The target was a DRTGG domain-containing protein from Bacillota.

Target sequence: MKIEEIAGILNAEILTDFSNEDTDIVYGFASDLMSDVLAYANNESLLVTGLNNMQVIRTAEMMDMSTVLFVRGKRPGKDLLDLASENSVTVLATNYTMFKTCGLLVLNGMKGIESNE

Starting minibinder sequence: PSAKERREHKQALKELARRLFKRAHKEYEKKHGTGAETGRKLDGLNGQLLDLLLELVENFVSVAEAEKRMLKLISDFMNQ

Predicted complex (target, then binder):
Amino acid sequence: MKIEEIAGILNAEILTDFSNEDTDIVYGFASDLMSDVLAYANNESLLVTGLNNMQVIRTAEMMDMSTVLFVRGKRPGKDLLDLASENSVTVLATNYTMFKTCGLLVLNGMKGIESNE
Amino acid sequence: PSAKERREHKQALKELARRLFKRAHKEYEKKHGTGAETGRKLDGLNGQLLDLLLELVENFVSVAEAEKRMLKLISDFMNQ
Repeated sequence: MKIEEIAGILNAEILTDFSNEDTDIVYGFASDLMSDVLAYANNESLLVTGLNNMQVIRTAEMMDMSTVLFVRGKRPGKDLLDLASENSVTVLATNYTMFKTCGLLVLNGMKGIESNE
Repeated sequence: PSAKERREHKQALKELARRLFKRAHKEYEKKHGTGAETGRKLDGLNGQLLDLLLELVENFVSVAEAEKRMLKLISDFMNQ
């Protein structure tokens, strides 16, 4: 899925500039536990989270994840958005809850990650 | 170091950190279970590793020395 498609599906706002118009995001990984992101996610994954702190962006950058989506109307502050932009991480925000967000993404073809791989 | 060398060095250290963290995460959960306290402890390790990684990247620390420091951090975490 392209970033603009994800935003359309989720009525999400794109909060950073992005230059990844040809990037195709295949997997989603939703967690509020960044240690699990580091252990199980991959660089092709959209990171979906209800957290609102700098660790999210640092974890995404460490994993080479290009895109982070905040749920439940969590609006990251300027410092977080500046860090994301400096590290070429695209940030989206939706008012939908975690479960609805994940459900809509899967219904539109986003894949999950197997925990044993 | 050139811009290219800095990028390759950073990627090598990130890959190393991910590999070592994955092993530590699995080992810790095997010993302590997957409850909320385990999750909080592992998030603490994740934060410490991210801080160390930043320092190692900024100072252009060799992969071999970076591995020693990451393993010490993980060992100290496992023995507390």

All structures and binding changes described here were predicted by computation, and none was observed in an experiment.

## Mutant 1: L53F

The substitution L53F enlarged a leucine on binder helix 2 that rested against target M62. Predicted binding was essentially unaffected, and the starting design remained the template, the best design so far. F53 kept the contact, and binder A17 and R18 also packed against M62, but binder D51 lost its salt bridge to target R58. The gains and the loss may have cancelled.

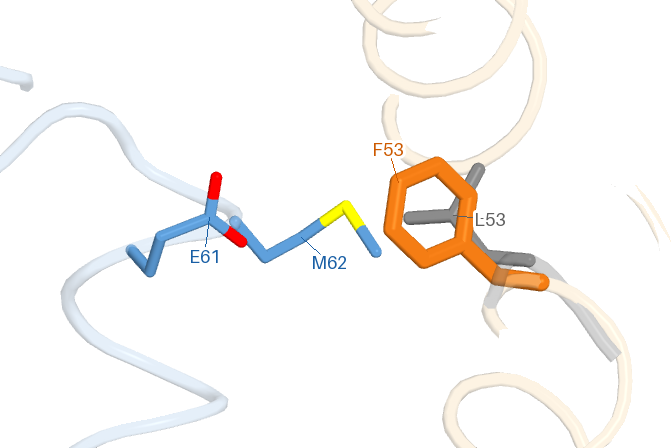
L53F beside target E61 and M62, with the old side chain in gray, the new one in orange and target residues in blue. Each close-up shows one of several predicted models, with close polar atoms joined by dashes; a bond that most other predictions lack is treated as absent in the text.

## Mutant 2: D43N

D43N neutralized a helix 2 aspartate that lay against target L33 and hydrogen-bonded to S35 and the backbone of M34 and S35. Computed affinity roughly matched that of the template, which was retained. Of these contacts, N43 kept only the bond to M34, but a new hydrogen bond to target Q55 possibly compensated.

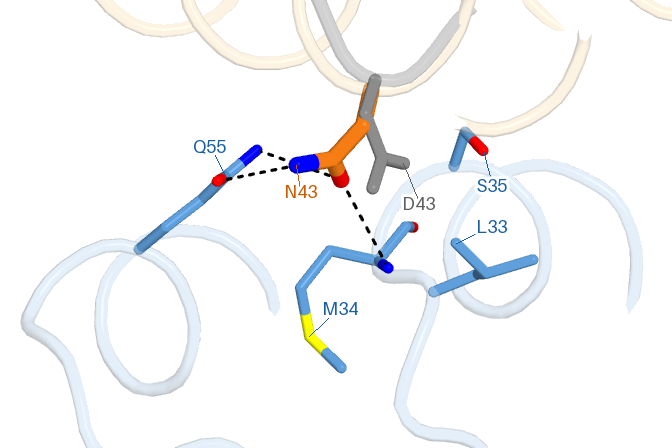
D43N with target L33, M34, S35 and Q55.

## Mutant 3: G39H

G39H added a side chain on helix 2, where glycine had only grazed target L33 and S35. With it in place, the target was predicted to be engaged about as well as by the template, and glycine was kept. H39 leaned against L33, a contact apparently too modest to matter.

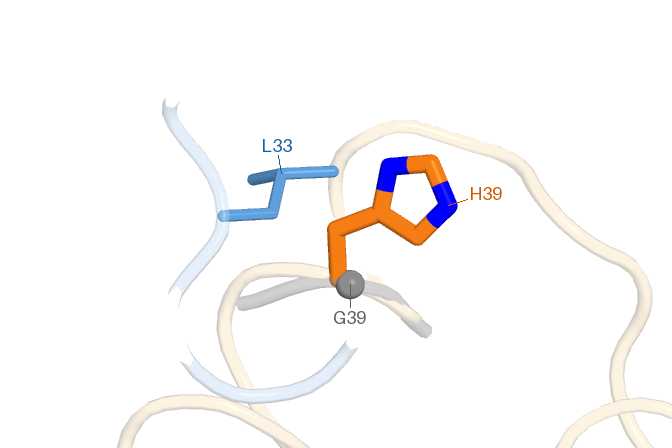
G39H beside target L33.

## Mutant 4: K10N

K10N replaced a helix 1 lysine that formed a salt bridge with target E61. Placed in the template, it shifted modelled binding unfavorably and was set aside. The complex could not be modelled with confidence, so loss of the charge pair was a plausible cause but an unconfirmed one.

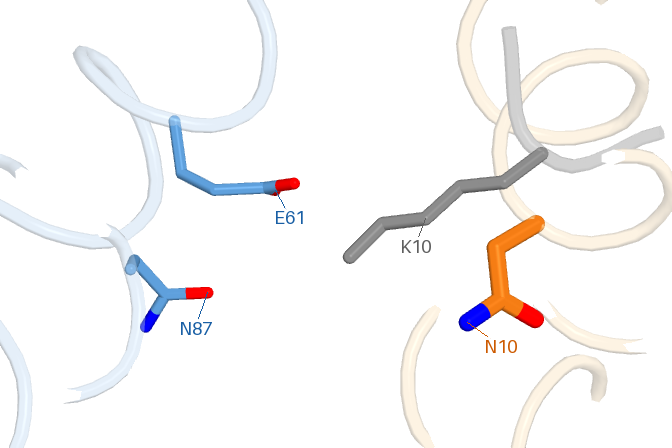
K10N with target E61 and N87.

## Mutant 5: K14T

K14T shortened a helix 1 lysine that lay across target E61 and M62, hydrogen-bonded to the E61 backbone and formed salt bridges with E61 and D64. The result was poorer predicted binding. No reliable bound arrangement emerged, although a short, neutral threonine would presumably lack both the reach and the charge to span these acidic residues.

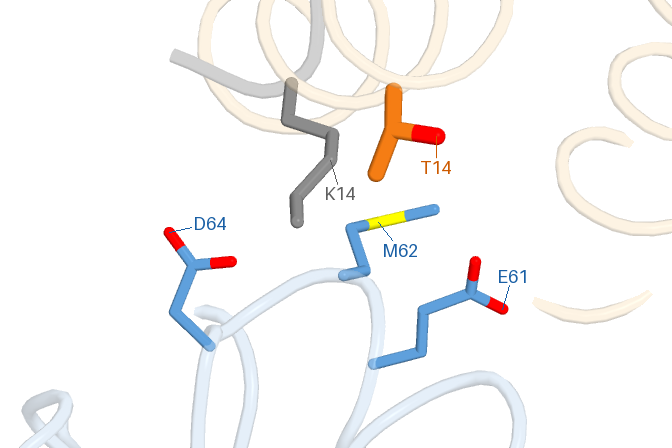
K14T with target E61, M62 and D64.

## Mutant 6: K72R

K72R exchanged basic residues on helix 3, where the lysine had no persistent contact with the target. The mutant's computed affinity was about level with the template's, and it was not adopted. R72 likewise made no lasting contact, consistent with a position outside the interface.

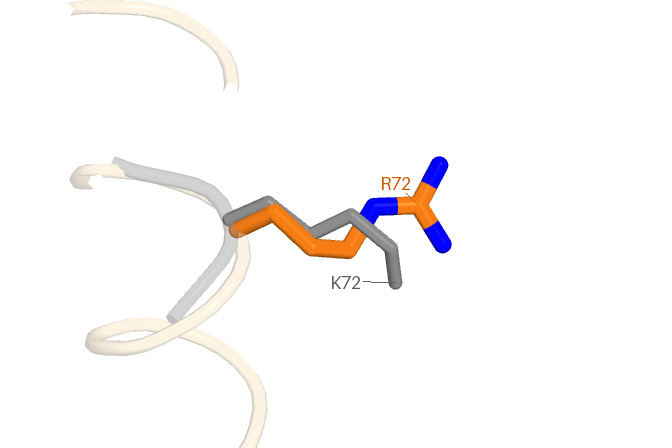
K72R, with no target residue near enough to be drawn.

## Mutant 7: K14R

K14R put arginine in place of the helix 1 lysine that contacted target E61, M62 and D64. The mutant was predicted to engage the target less well than the template. Its placement on the target was uncertain. Since arginine preserved the charge, the position probably also depended on the size or hydrogen-bonding geometry of lysine.

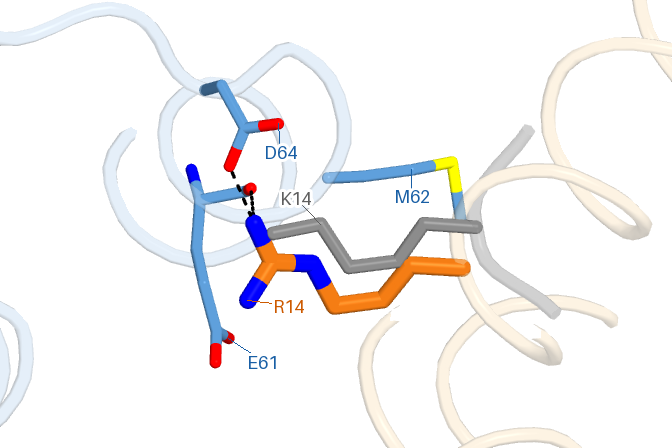
K14R with target E61, M62 and D64.

## Mutant 8: R18Y

R18Y removed a helix 1 arginine that hydrogen-bonded to the backbone of target M62, packed against M63 and paired with D64. The substitution moved predicted binding in an unfavorable direction, leaving the template unchanged. The new contacts could not be assigned reliably, but a neutral tyrosine could not have formed the salt bridge, and its rigid ring may have fitted poorly.

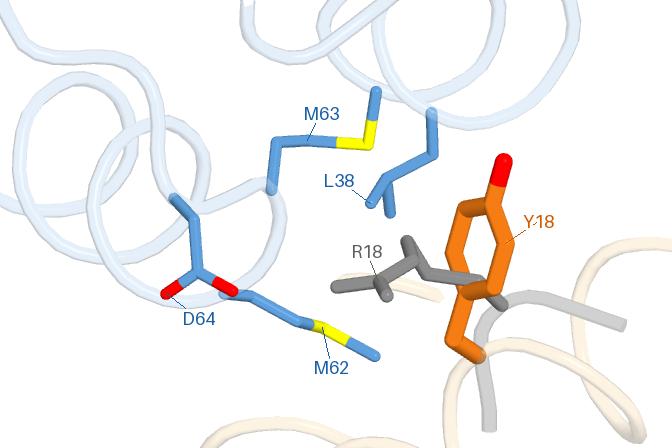
R18Y with target L38, M62, M63 and D64.

## Mutant 9: L54D

L54D introduced a negative charge on helix 2, where leucine had made no sustained contact with the target. Predicted binding improved, and this mutant became the template. D54 formed a salt bridge with target R58, which also gained a hydrogen bond to the backbone of binder L50. Lying a helical turn from binder D51, the new carboxylate probably helped to hold the arginine against helix 2.

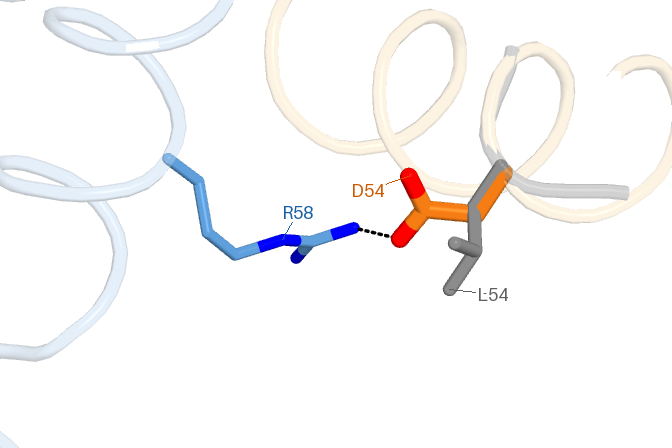
L54D beside target R58.

## Mutant 10: D51S

In the template now carrying L54D, D51S replaced the other helix 2 aspartate paired with target R58. Computed affinity decreased relative to the template. S51 had no stable contact with the target, which suggested that binder D54 supplemented the original salt bridge without making it redundant.

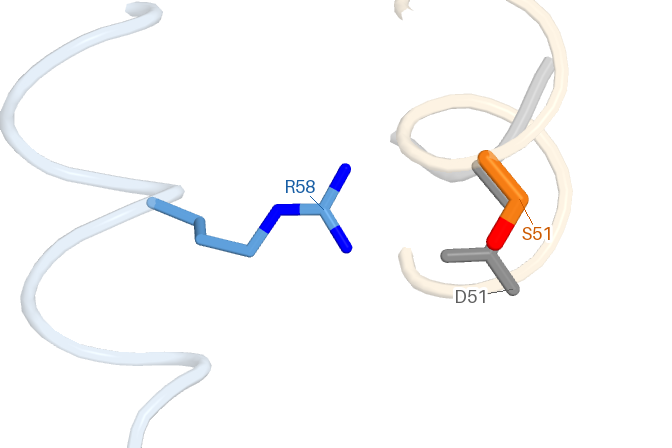
D51S beside target R58.

## Mutant 11: L50D

L50D placed another acid on helix 2, replacing a leucine that packed against target R58 and M62. In the prediction, the target was engaged far worse than by the template. D50 retained the backbone hydrogen bond and the packing with R58, but lost M62. The likely costs were the missing hydrophobic contact and the removal of water from a carboxylate in a partly nonpolar site.

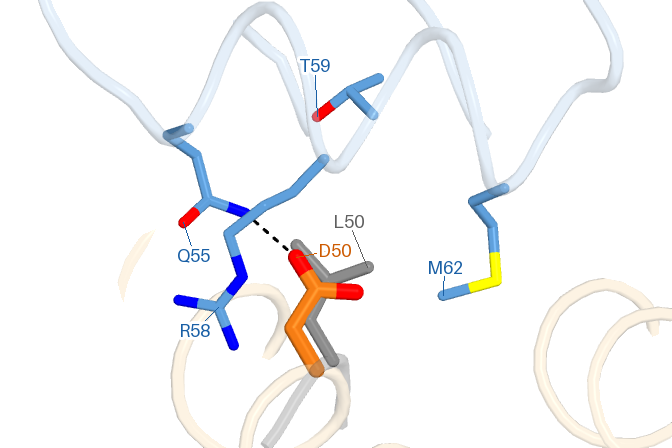
L50D with target Q55, R58, T59 and M62.

## Mutant 12: Q11Y

Q11Y altered a helix 1 glutamine that only brushed target D64 in this template, although it had hydrogen-bonded to that residue in the starting design. The substitution shifted computed binding unfavorably and was dropped. Y11 made similarly marginal contact with D64, so the contacts did not explain the decline.

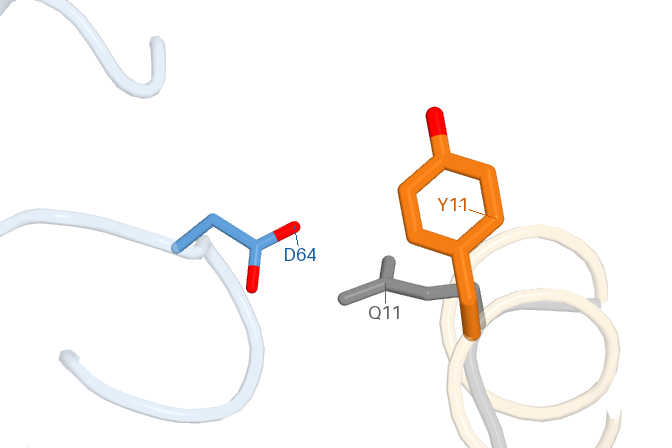
Q11Y beside target D64.

## Mutant 13: L53F

L53F again enlarged the helix 2 leucine lying against target M62, this time alongside L54D. The outcome was improved predicted binding, and the template thereafter carried both substitutions. F53 packed against M62, as did binder A17, and the salt bridge between binder D51 and target R58 was not lost as it had been in mutant 1. Binder D54 may have steadied R58 enough for the added packing to yield a net gain.

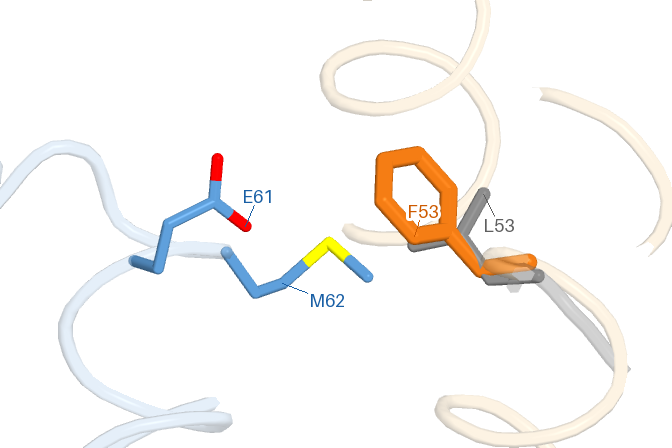
L53F with target E61 and M62.

## Mutant 14: K10N

K10N, now made in the template carrying L54D and L53F, removed the helix 1 lysine paired with target E61. Modelled affinity approximately matched that of the template, which kept its lysine. N10 scarcely reached E61. The contrast with mutant 4 suggested that this salt bridge mattered less once helix 2 had better contacts.

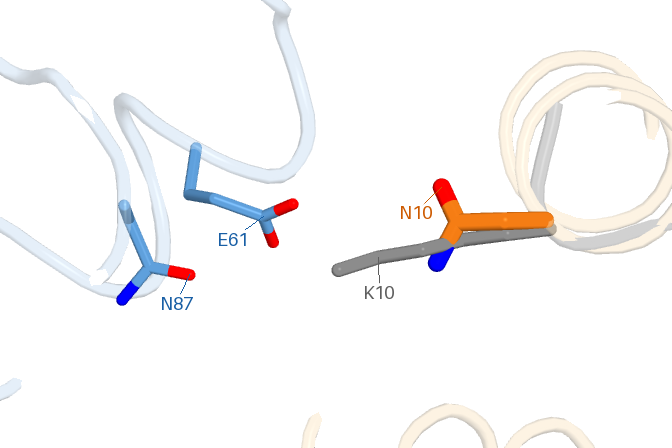
K10N with target E61 and N87.

## Mutant 15: D51Y

D51Y exchanged a helix 2 aspartate, salt-bridged to target R58, for an aromatic residue. With tyrosine in place, predicted engagement of the target was far worse than with the template. Y51 found no steady partner, and binder N46 moved its packing from target S35 to L38. Both serine and tyrosine removed the charge pair, and the larger penalty here may have reflected a bulky ring disturbing its surroundings.

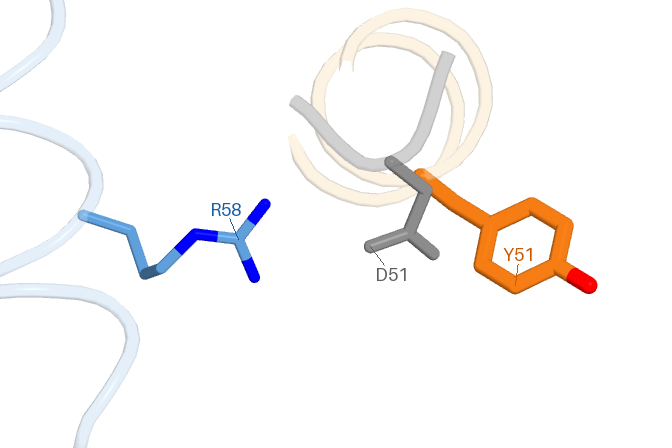
D51Y beside target R58.

## Mutant 16: Q11H

Q11H replaced the helix 1 glutamine, which in this template hydrogen-bonded to target D64. The substitution left predicted binding about where it was and was not carried forward. H11 made no consistent contact, implying that the hydrogen bond contributed little and that the earlier penalty for tyrosine had another cause.

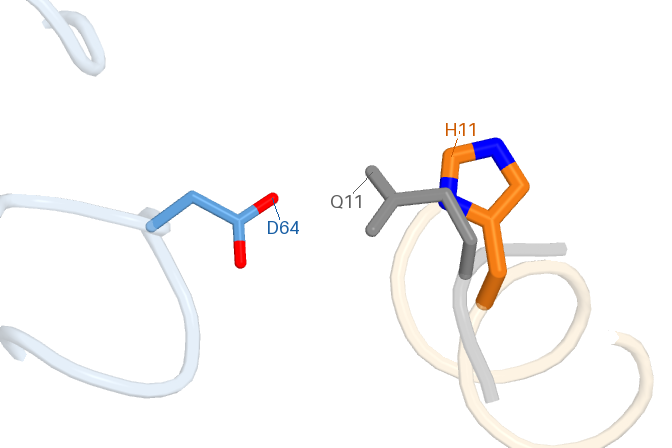
Q11H beside target D64.

## Mutant 17: N46L

N46L exchanged a helix 2 asparagine resting against target S35 for a nonpolar residue of similar size. Predicted binding improved greatly, and the mutant became the template. L46 packed against target M34 instead of S35. Leucine probably suited the hydrophobic methionine better, and may also have avoided the cost of burying an amide that had no hydrogen bond to the target.

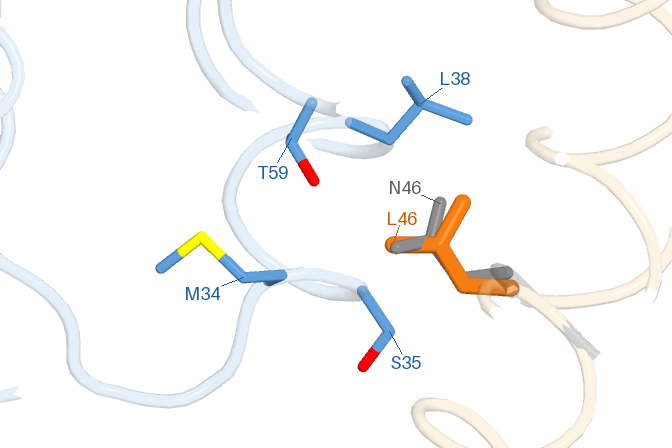
N46L with target M34, S35, L38 and T59.

## The final design and the target's preferences

The highest-ranked design in the series combined N46L, L53F and L54D, all on helix 2, and was predicted to bind far better than the starting design. Its interface was modelled with confidence.

Final sequence: PSAKERREHKQALKELARRLFKRAHKEYEKKHGTGAETGRKLDGLLGQLLDLFDELVENFVSVAEAEKRMLKLISDFMNQ

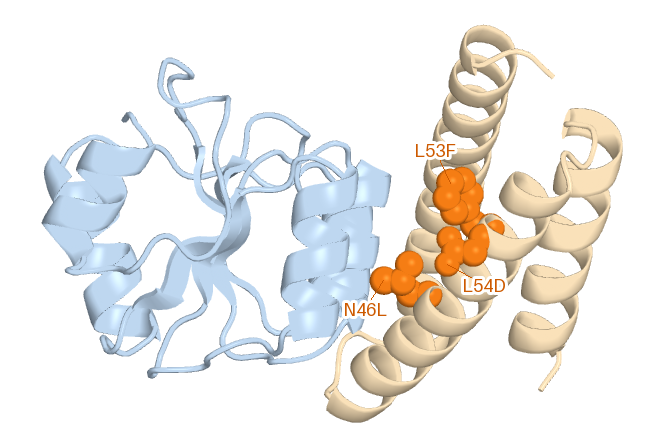
The whole final complex, with the target in pale blue, the binder in pale orange and side chains that differ from the start as orange spheres.

On binder helix 2, the predictions favored hydrophobic side chains facing the target's methionines: leucine at 46 against M34, and leucine at 50 and phenylalanine at 53 against M62. They also favored aspartates at 51 and 54, both paired with target R58. These preferences appeared to be linked, since F53 was an advantage only once D54 was present.

On helix 1, the predictions favored long, basic side chains facing target E61 and D64, specifically lysine at 14 and arginine at 18. Binder K10 mattered in the starting design but appeared dispensable later. Binder F21, K22 and H25 covered target S35, L38, A39 and Y40, although their contributions were never tested. D43N, G39H, Q11H and K72R were tolerated without predicted benefit.

The changes most strongly disfavored were an acid at binder position 50, despite the nearby target R58, and a tyrosine at 51. Serine at 51, tyrosine at 11 or 18, and threonine or even arginine at 14 also weakened computed binding. Overall, the predictions favored a binder that covered the methionines with nonpolar side chains and placed complementary charges beside that patch, while keeping them out of it.